Nanobody substitutions against a cupin domain-containing protein

The target is a cupin domain-containing protein from Bacteroidota.

Target sequence: MKNFIKGISLVLALSSLVMKAQDKENKENKENKNLSIKVNKEESKDYIPAVRLLNNPDGSCTFEKGKIPTLKHLNTTTFWMSNKTEDWEKNAHPAPRRQYVITLKGNIRFKVTDGSTFIIKPGTVLLAEDLKGKGHSWDMVRSKSWERLYIPIAENADDFFVSDKDSE

Starting nanobody, numbered sequentially rather than by an antibody scheme: QVQLVESGGGLVQAGGSLRLSCAASGSISSIDVMGWYRQAPGKQRELVAAIFKGGYIRYADSVKGRFTLSRDNAKNTVYLQMNSLKPEDTAVYYCNVDILGPYWGQGTQVTVSS

Predicted complex (target, then binder):
Amino acid sequence: MKNFIKGISLVLALSSLVMKAQDKENKENKENKNLSIKVNKEESKDYIPAVRLLNNPDGSCTFEKGKIPTLKHLNTTTFWMSNKTEDWEKNAHPAPRRQYVITLKGNIRFKVTDGSTFIIKPGTVLLAEDLKGKGHSWDMVRSKSWERLYIPIAENADDFFVSDKDSE
Amino acid sequence: QVQLVESGGGLVQAGGSLRLSCAASGSISSIDVMGWYRQAPGKQRELVAAIFKGGYIRYADSVKGRFTLSRDNAKNTVYLQMNSLKPEDTAVYYCNVDILGPYWGQGTQVTVSS
Repeated sequence: MKNFIKGISLVLALSSLVMKAQDKENKENKENKNLSIKVNKEESKDYIPAVRLLNNPDGSCTFEKGKIPTLKHLNTTTFWMSNKTEDWEKNAHPAPRRQYVITLKGNIRFKVTDGSTFIIKPGTVLLAEDLKGKGHSWDMVRSKSWERLYIPIAENADDFFVSDKDSE
Repeated sequence: QVQLVESGGGLVQAGGSLRLSCAASGSISSIDVMGWYRQAPGKQRELVAAIFKGGYIRYADSVKGRFTLSRDNAKNTVYLQMNSLKPEDTAVYYCNVDILGPYWGQGTQVTVSS
């Protein structure tokens, strides 16, 4: 609490000033809290969930959870769709190029070097950029097929991926 | 448009060697993956070996130590040296390259007699 001016009249005047300052501070804190909540709510509406496969400095494969902003224009050269898979793809391999993989149908469990996993299914976008080392593996979980779209990203182009770690 | 020219298949006795080659030509921006698959009668096509742009090479377990994959980037050519061939290696061998998606060769027959 703010210090009061000595003397009774000064104490009453300072008490009124302190109460006004406290009321202003409380109002500002409430407005800041409400603005923060509003901003977080709008950010989640403006993003699509994503996971990025990437290399650690030692070349091992890891992943980061994150998101991609909506309405960003991604530049690509060409894209294609596939519903074909080869059994060897389920064993560890690096990404052939930096690309988005958009799952249309399937439930795919990816595994990285330390054995940790994540699920890719419709509604979550994969950014593959583990271009080095042994890479990742994957397996189908209660699905018979994987239908997906491959969208290459030019080596120097922005992918717009926002890591959940960077949202702190 | 990408064209693949395969060579080096044929008939060989068990224990022998063959060298397959595949040259890519045409509108080639960057080759991200090069390699070989094979398909024996009545079986699914399987990877034999692939080399990724970053230098990682994936071999099928059944060919490790016997087959060697290499590439010549200046010629856009991939080679498969197949040593200590077994009758189980008998198959049609397909060149595969990834240049913003897969391209396949027409296949070359490898037959290993006992």

All structures and outcomes here come from comparing predicted interfaces, not from measurements.

With the starting nanobody as the reference, what does V33I/Y56K do? V33 in CDR1 rests on target P96, and Y56 in CDR2 lies against target P94, G133 and K134. The mutant ranks far worse and has no reliable pose. A lysine beside target K134 may be repelled, though either substitution could be responsible.

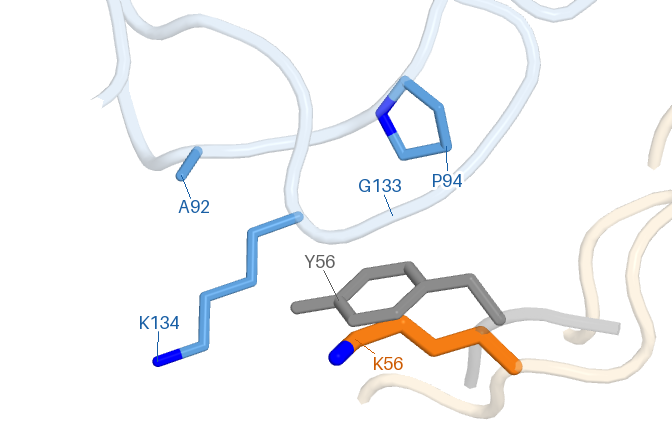
Y56K near target P94, G133 and K134, with the old side chain gray, the new one orange and target residues blue. Dashes in these pictures mark polar contacts in a single prediction; the description keeps to bonds found in a majority of the models.

How does Y56G/R58Q/L100I fare? Besides Y56, it replaces CDR2's R58, which touches target N91, and CDR3's L100, which sits against target T78, W80 and P152. It ranks much worse, and its placement is uncertain. Glycine removes the whole ring at 56, a plausible cost that cannot be separated from the other changes.

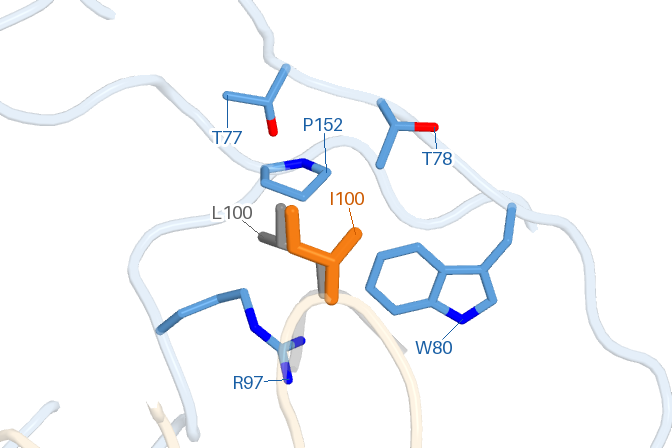
L100I near target T78, W80 and P152.

What follows from D32Q/G54I? In CDR1, D32 contacts target P96 and forms a salt bridge with target R97, while G54 in CDR2 grazes target L131. The ranking is far worse, with no dependable pose. Glutamine lacks the bridging charge, and isoleucine may crowd the loop.

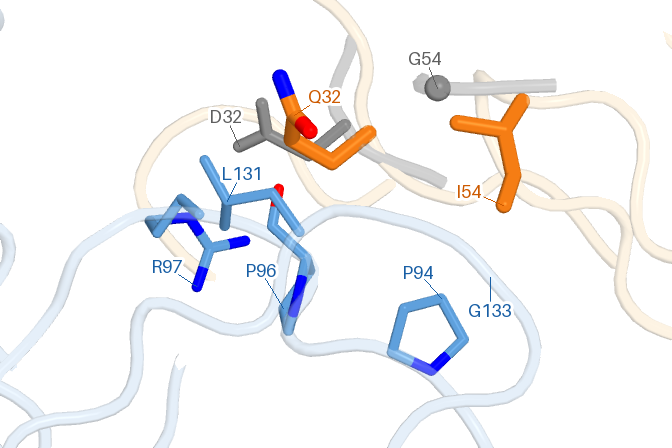
D32Q and G54I near target P96, R97 and L131.

And D32N/G54D/P102N? It alters the same two positions plus CDR3's P102, which only brushes target W80. This mutant also ranks far worse and cannot be placed reliably. Asparagine resembles aspartate in shape but is neutral, so lost charge is again a suspect, as is the lost glycine.

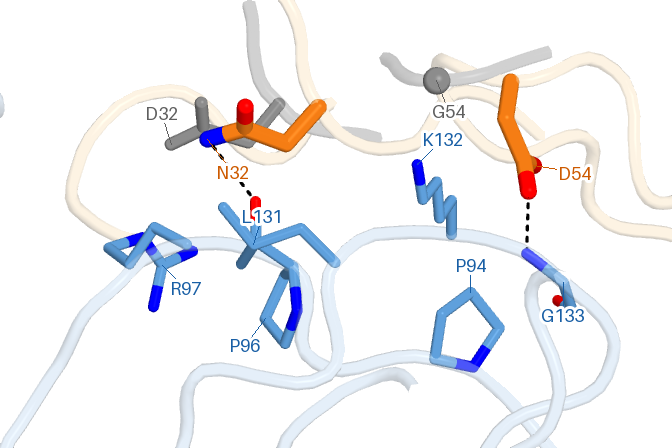
D32N and G54D near target P96, R97 and L131.

What is the effect of F52L/G101M? F52 in CDR2 packs against target P94, and G101 in CDR3 lightly touches target W80 and R97. The result ranks much worse, with no convincing pose. Aromatic rings stack well on proline, so leucine may be a poor stand-in, although methionine could contribute.

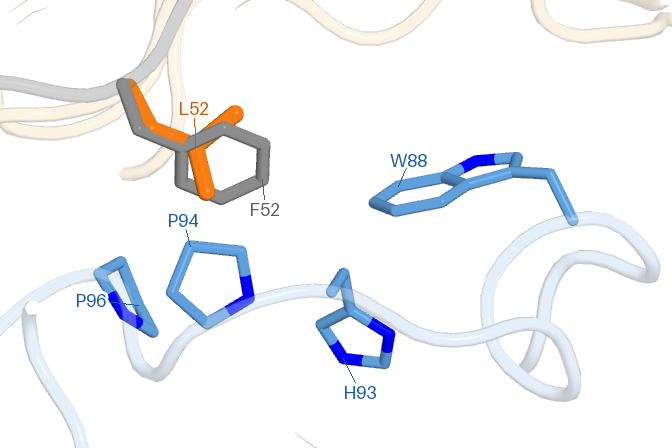
F52L near target W88, P94 and P96, with the mutant laid onto the earlier design's pose.

How does F52V/D98S compare? It changes the ring on target P94 along with CDR3's D98, which also forms a salt bridge with target R97. It ranks far worse, and the model settles on no trustworthy pose. Losing the ring, the charge or both could explain this.

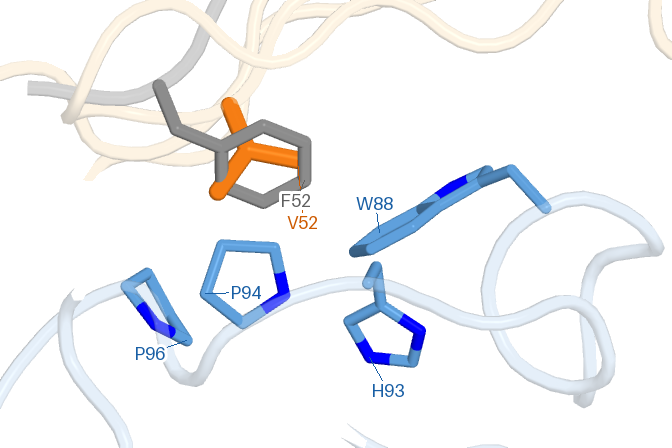
F52V near target W88, P94 and P96.

What happens with R58Y/L100Y? R58 touches target N91, and L100 covers target T78, W80 and P152. The mutant ranks better and becomes the reference. Y58 now lies against target W88, which the nanobody's Y37 no longer packs against, and Y100 keeps leucine's partners while adding target R97. Broad rings probably suit these tryptophan-bearing patches, though the credit is shared.

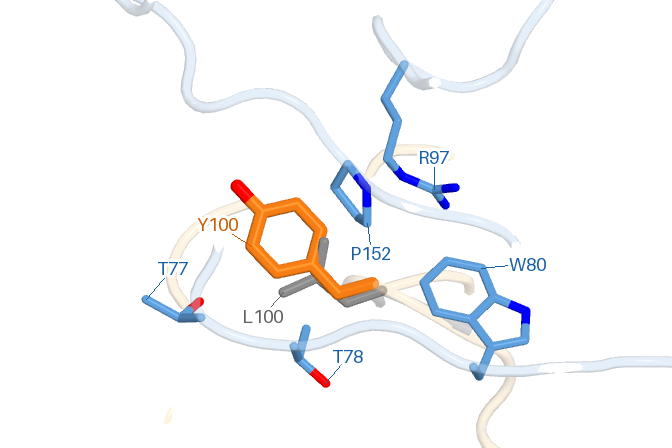
L100Y near target T78, W80, R97 and P152.

Where does G54A/Y56R land against this reference? G54 skims target L131, and Y56 rests on target P94, G133 and K134. It ranks far worse. A54 has no consistent partner, R56 only grazes target K132, and target W88 loses both its hydrogen bond with Y37 and its packing with Y58. A positive side chain may sit badly among the target's lysines, or alanine may strain the loop.

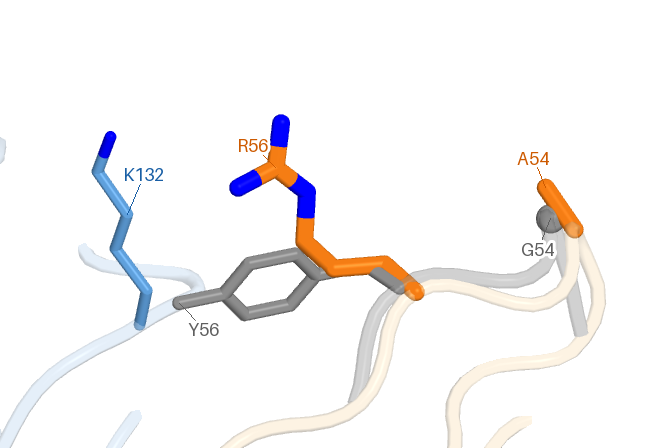
Y56R and G54A with target K132, the old binder laid onto the new pose.

What about V33I/Y100P? V33 contacts target P96, and Y100 spans target T78, W80, R97 and P152. The two designs rank about level, so the reference stays. I33 still meets target P96, and P100 keeps all of tyrosine's partners except T78. Y56 trades target G133 for H93 and a hydrogen bond to the backbone of target A92. Both substitutions seem tolerable, which makes Y56K the likelier culprit in the first mutant.

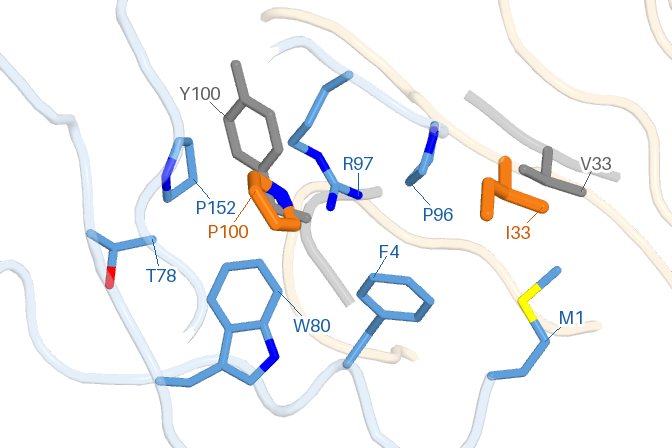
Y100P and V33I near target W80, P96, R97 and P152.

How does S30R/Y56F turn out? S30 in CDR1 has no regular contact with the target, while Y56 lies on target P94, G133 and K134. This pair ranks better and is carried forward. R30 forms a salt bridge with target E155, and F56 packs against target H93, P94 and K134. The new charge pair may help, and position 56 seems to need its ring more than its hydroxyl.

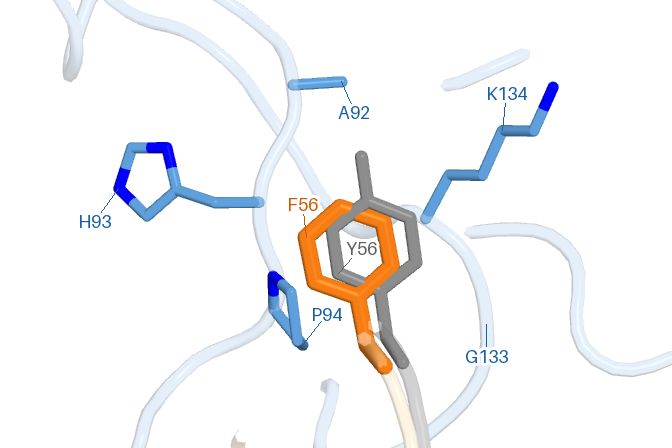
Y56F near target H93, P94 and K134.

What does R30Y/D98Q bring? R30 pairs with target E155, and D98 with target R97. The mutant ranks worse. Neither new residue holds a lasting contact, and V33 comes away from target P96. The lost salt bridges are the likely cause, in unknown proportions.

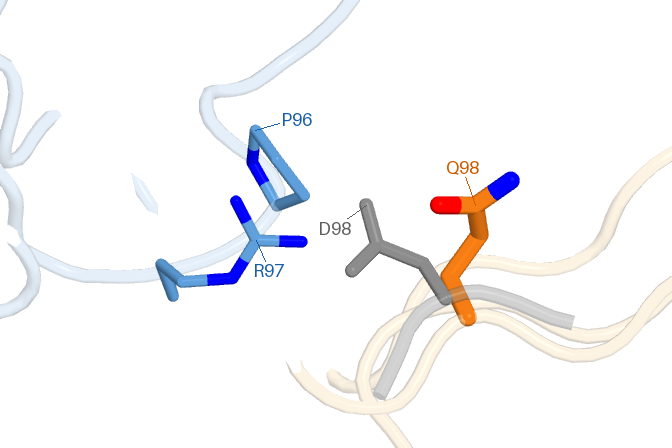
D98Q near target P96 and R97.

How does R30Q/V33P/F56L do? R30 bridges to target E155, V33 touches target P96, and F56 covers target H93, P94 and K134. It ranks much worse, leaving the pose unresolved. A charge and a ring disappear together, and proline may distort CDR1, so no single cause stands out.

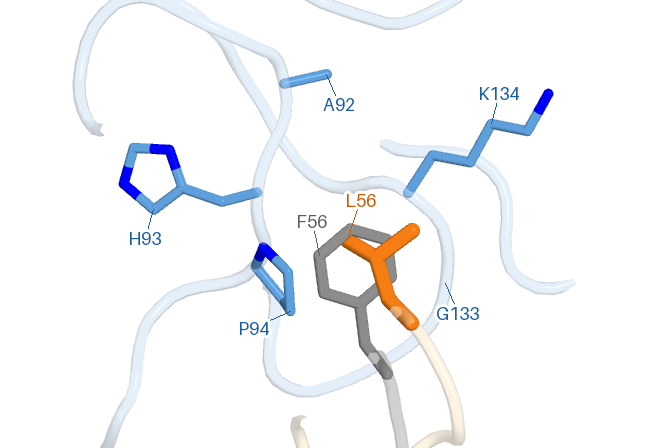
F56L near target H93, P94 and K134.

What comes of D32N/F56Y? D32 contacts target P96 and pairs with target R97, while F56 sits on target H93, P94 and K134. The ranking is far worse. N32 keeps target P96 but loses R97, Y56 returns to its original partners, and Y58 gains a hydrogen bond to target N91. Since earlier references carried Y56, the missing charge at 32 is the stronger suspect.

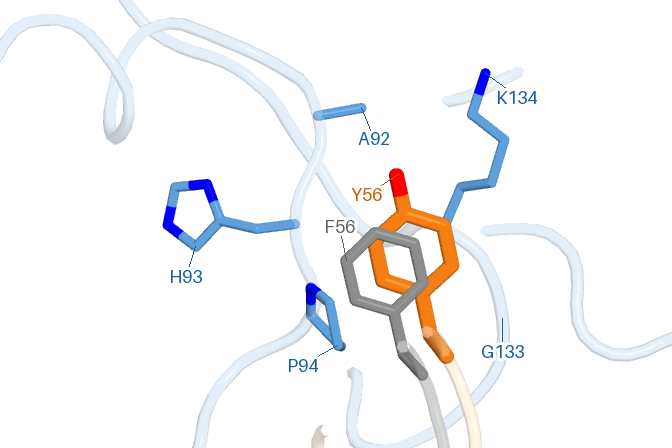
F56Y near target H93, P94, G133 and K134.

Where does D32G/F52L/D98N fall? Both aspartates pair with target R97, and F52 now contacts target W88, P94 and P96. The mutant ranks far worse, without a credible pose. Removing both acids and the ring probably leaves little to hold the target's P94 to R97 loop.

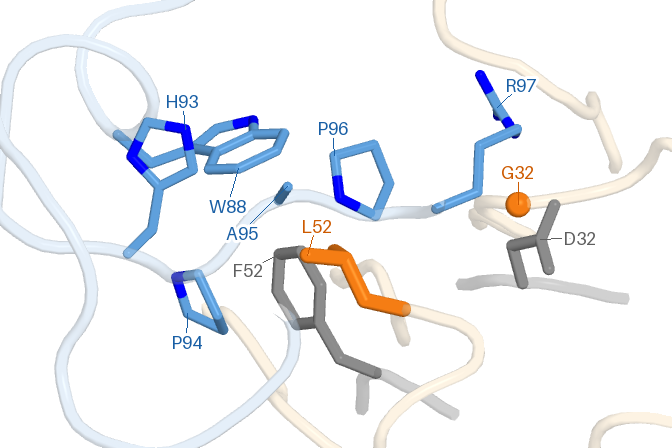
F52L and D32G near target W88, P94, P96 and R97.

What does Y100P/G101F/P102F do? Y100 contacts target T78, W80, R97 and P152, G101 brushes target W80 and R97, and P102 now has no steady partner. The mutant ranks better and becomes the reference. P100 holds target W80, R97 and P152, F101 takes over target T78, and F102 packs against target W80, although Y37 loses its hydrogen bond to target W88. Because Y100P made little difference alongside V33I, the added rings probably supply the gain.

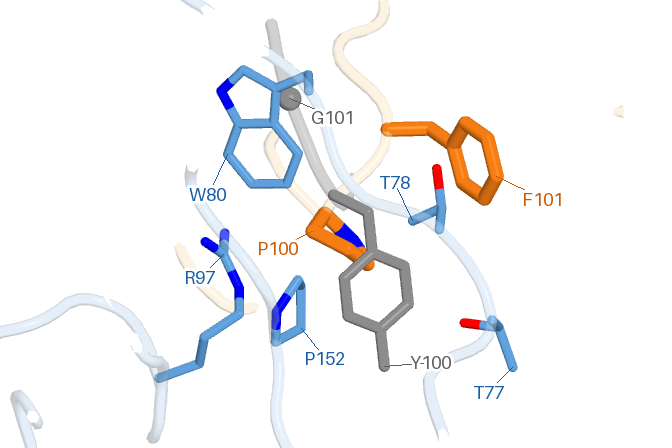
Y100P and G101F near target T78, W80, R97 and P152.

This design is the best overall. It carries S30R/Y56F/R58Y/Y100P/G101F/P102F across the accepted mutants (L100P relative to the start), ranks far better than the starting nanobody and has a confidently predicted interface.

Its sequence: QVQLVESGGGLVQAGGSLRLSCAASGSISRIDVMGWYRQAPGKQRELVAAIFKGGFIYYADSVKGRFTLSRDNAKNTVYLQMNSLKPEDTAVYYCNVDIPFFYWGQGTQVTVSS

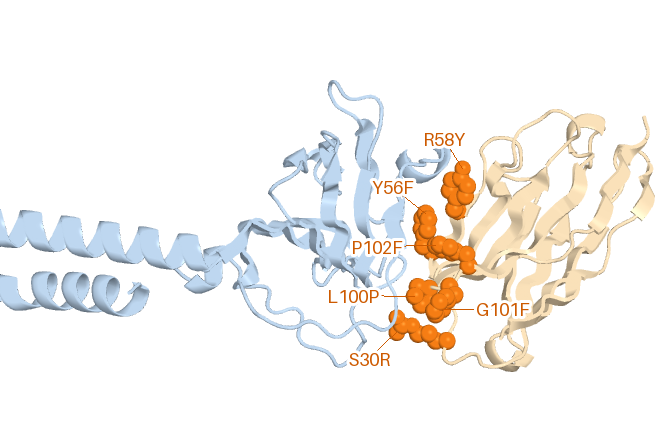
The whole final complex, with the target pale blue, the binder pale orange and side chains that differ from the start as orange spheres.

For this target, the predictions favor aromatic packing flanked by complementary charges. Target R97 is best met by aspartates at nanobody positions 32 and 98, and target E155 by the positive R30 and K53. The target's proline-rich loop suits aromatic rings at 52 and 56, with a small aliphatic side chain at 33 against target P96. Target W88 is covered by the nanobody's L47, F52 and Y58, while framework Y37 hydrogen-bonds to target E86. For the target patch of T78, W80 and P152, the predictions favor proline at 100 followed by phenylalanines at 101 and 102.

They disfavor neutralizing either aspartate, replacing the ring at 52 or 56 with a nonaromatic side chain (including a positive one at 56), and giving up G54. Every mutant changes several positions at once, so each of these preferences is an inference from combinations.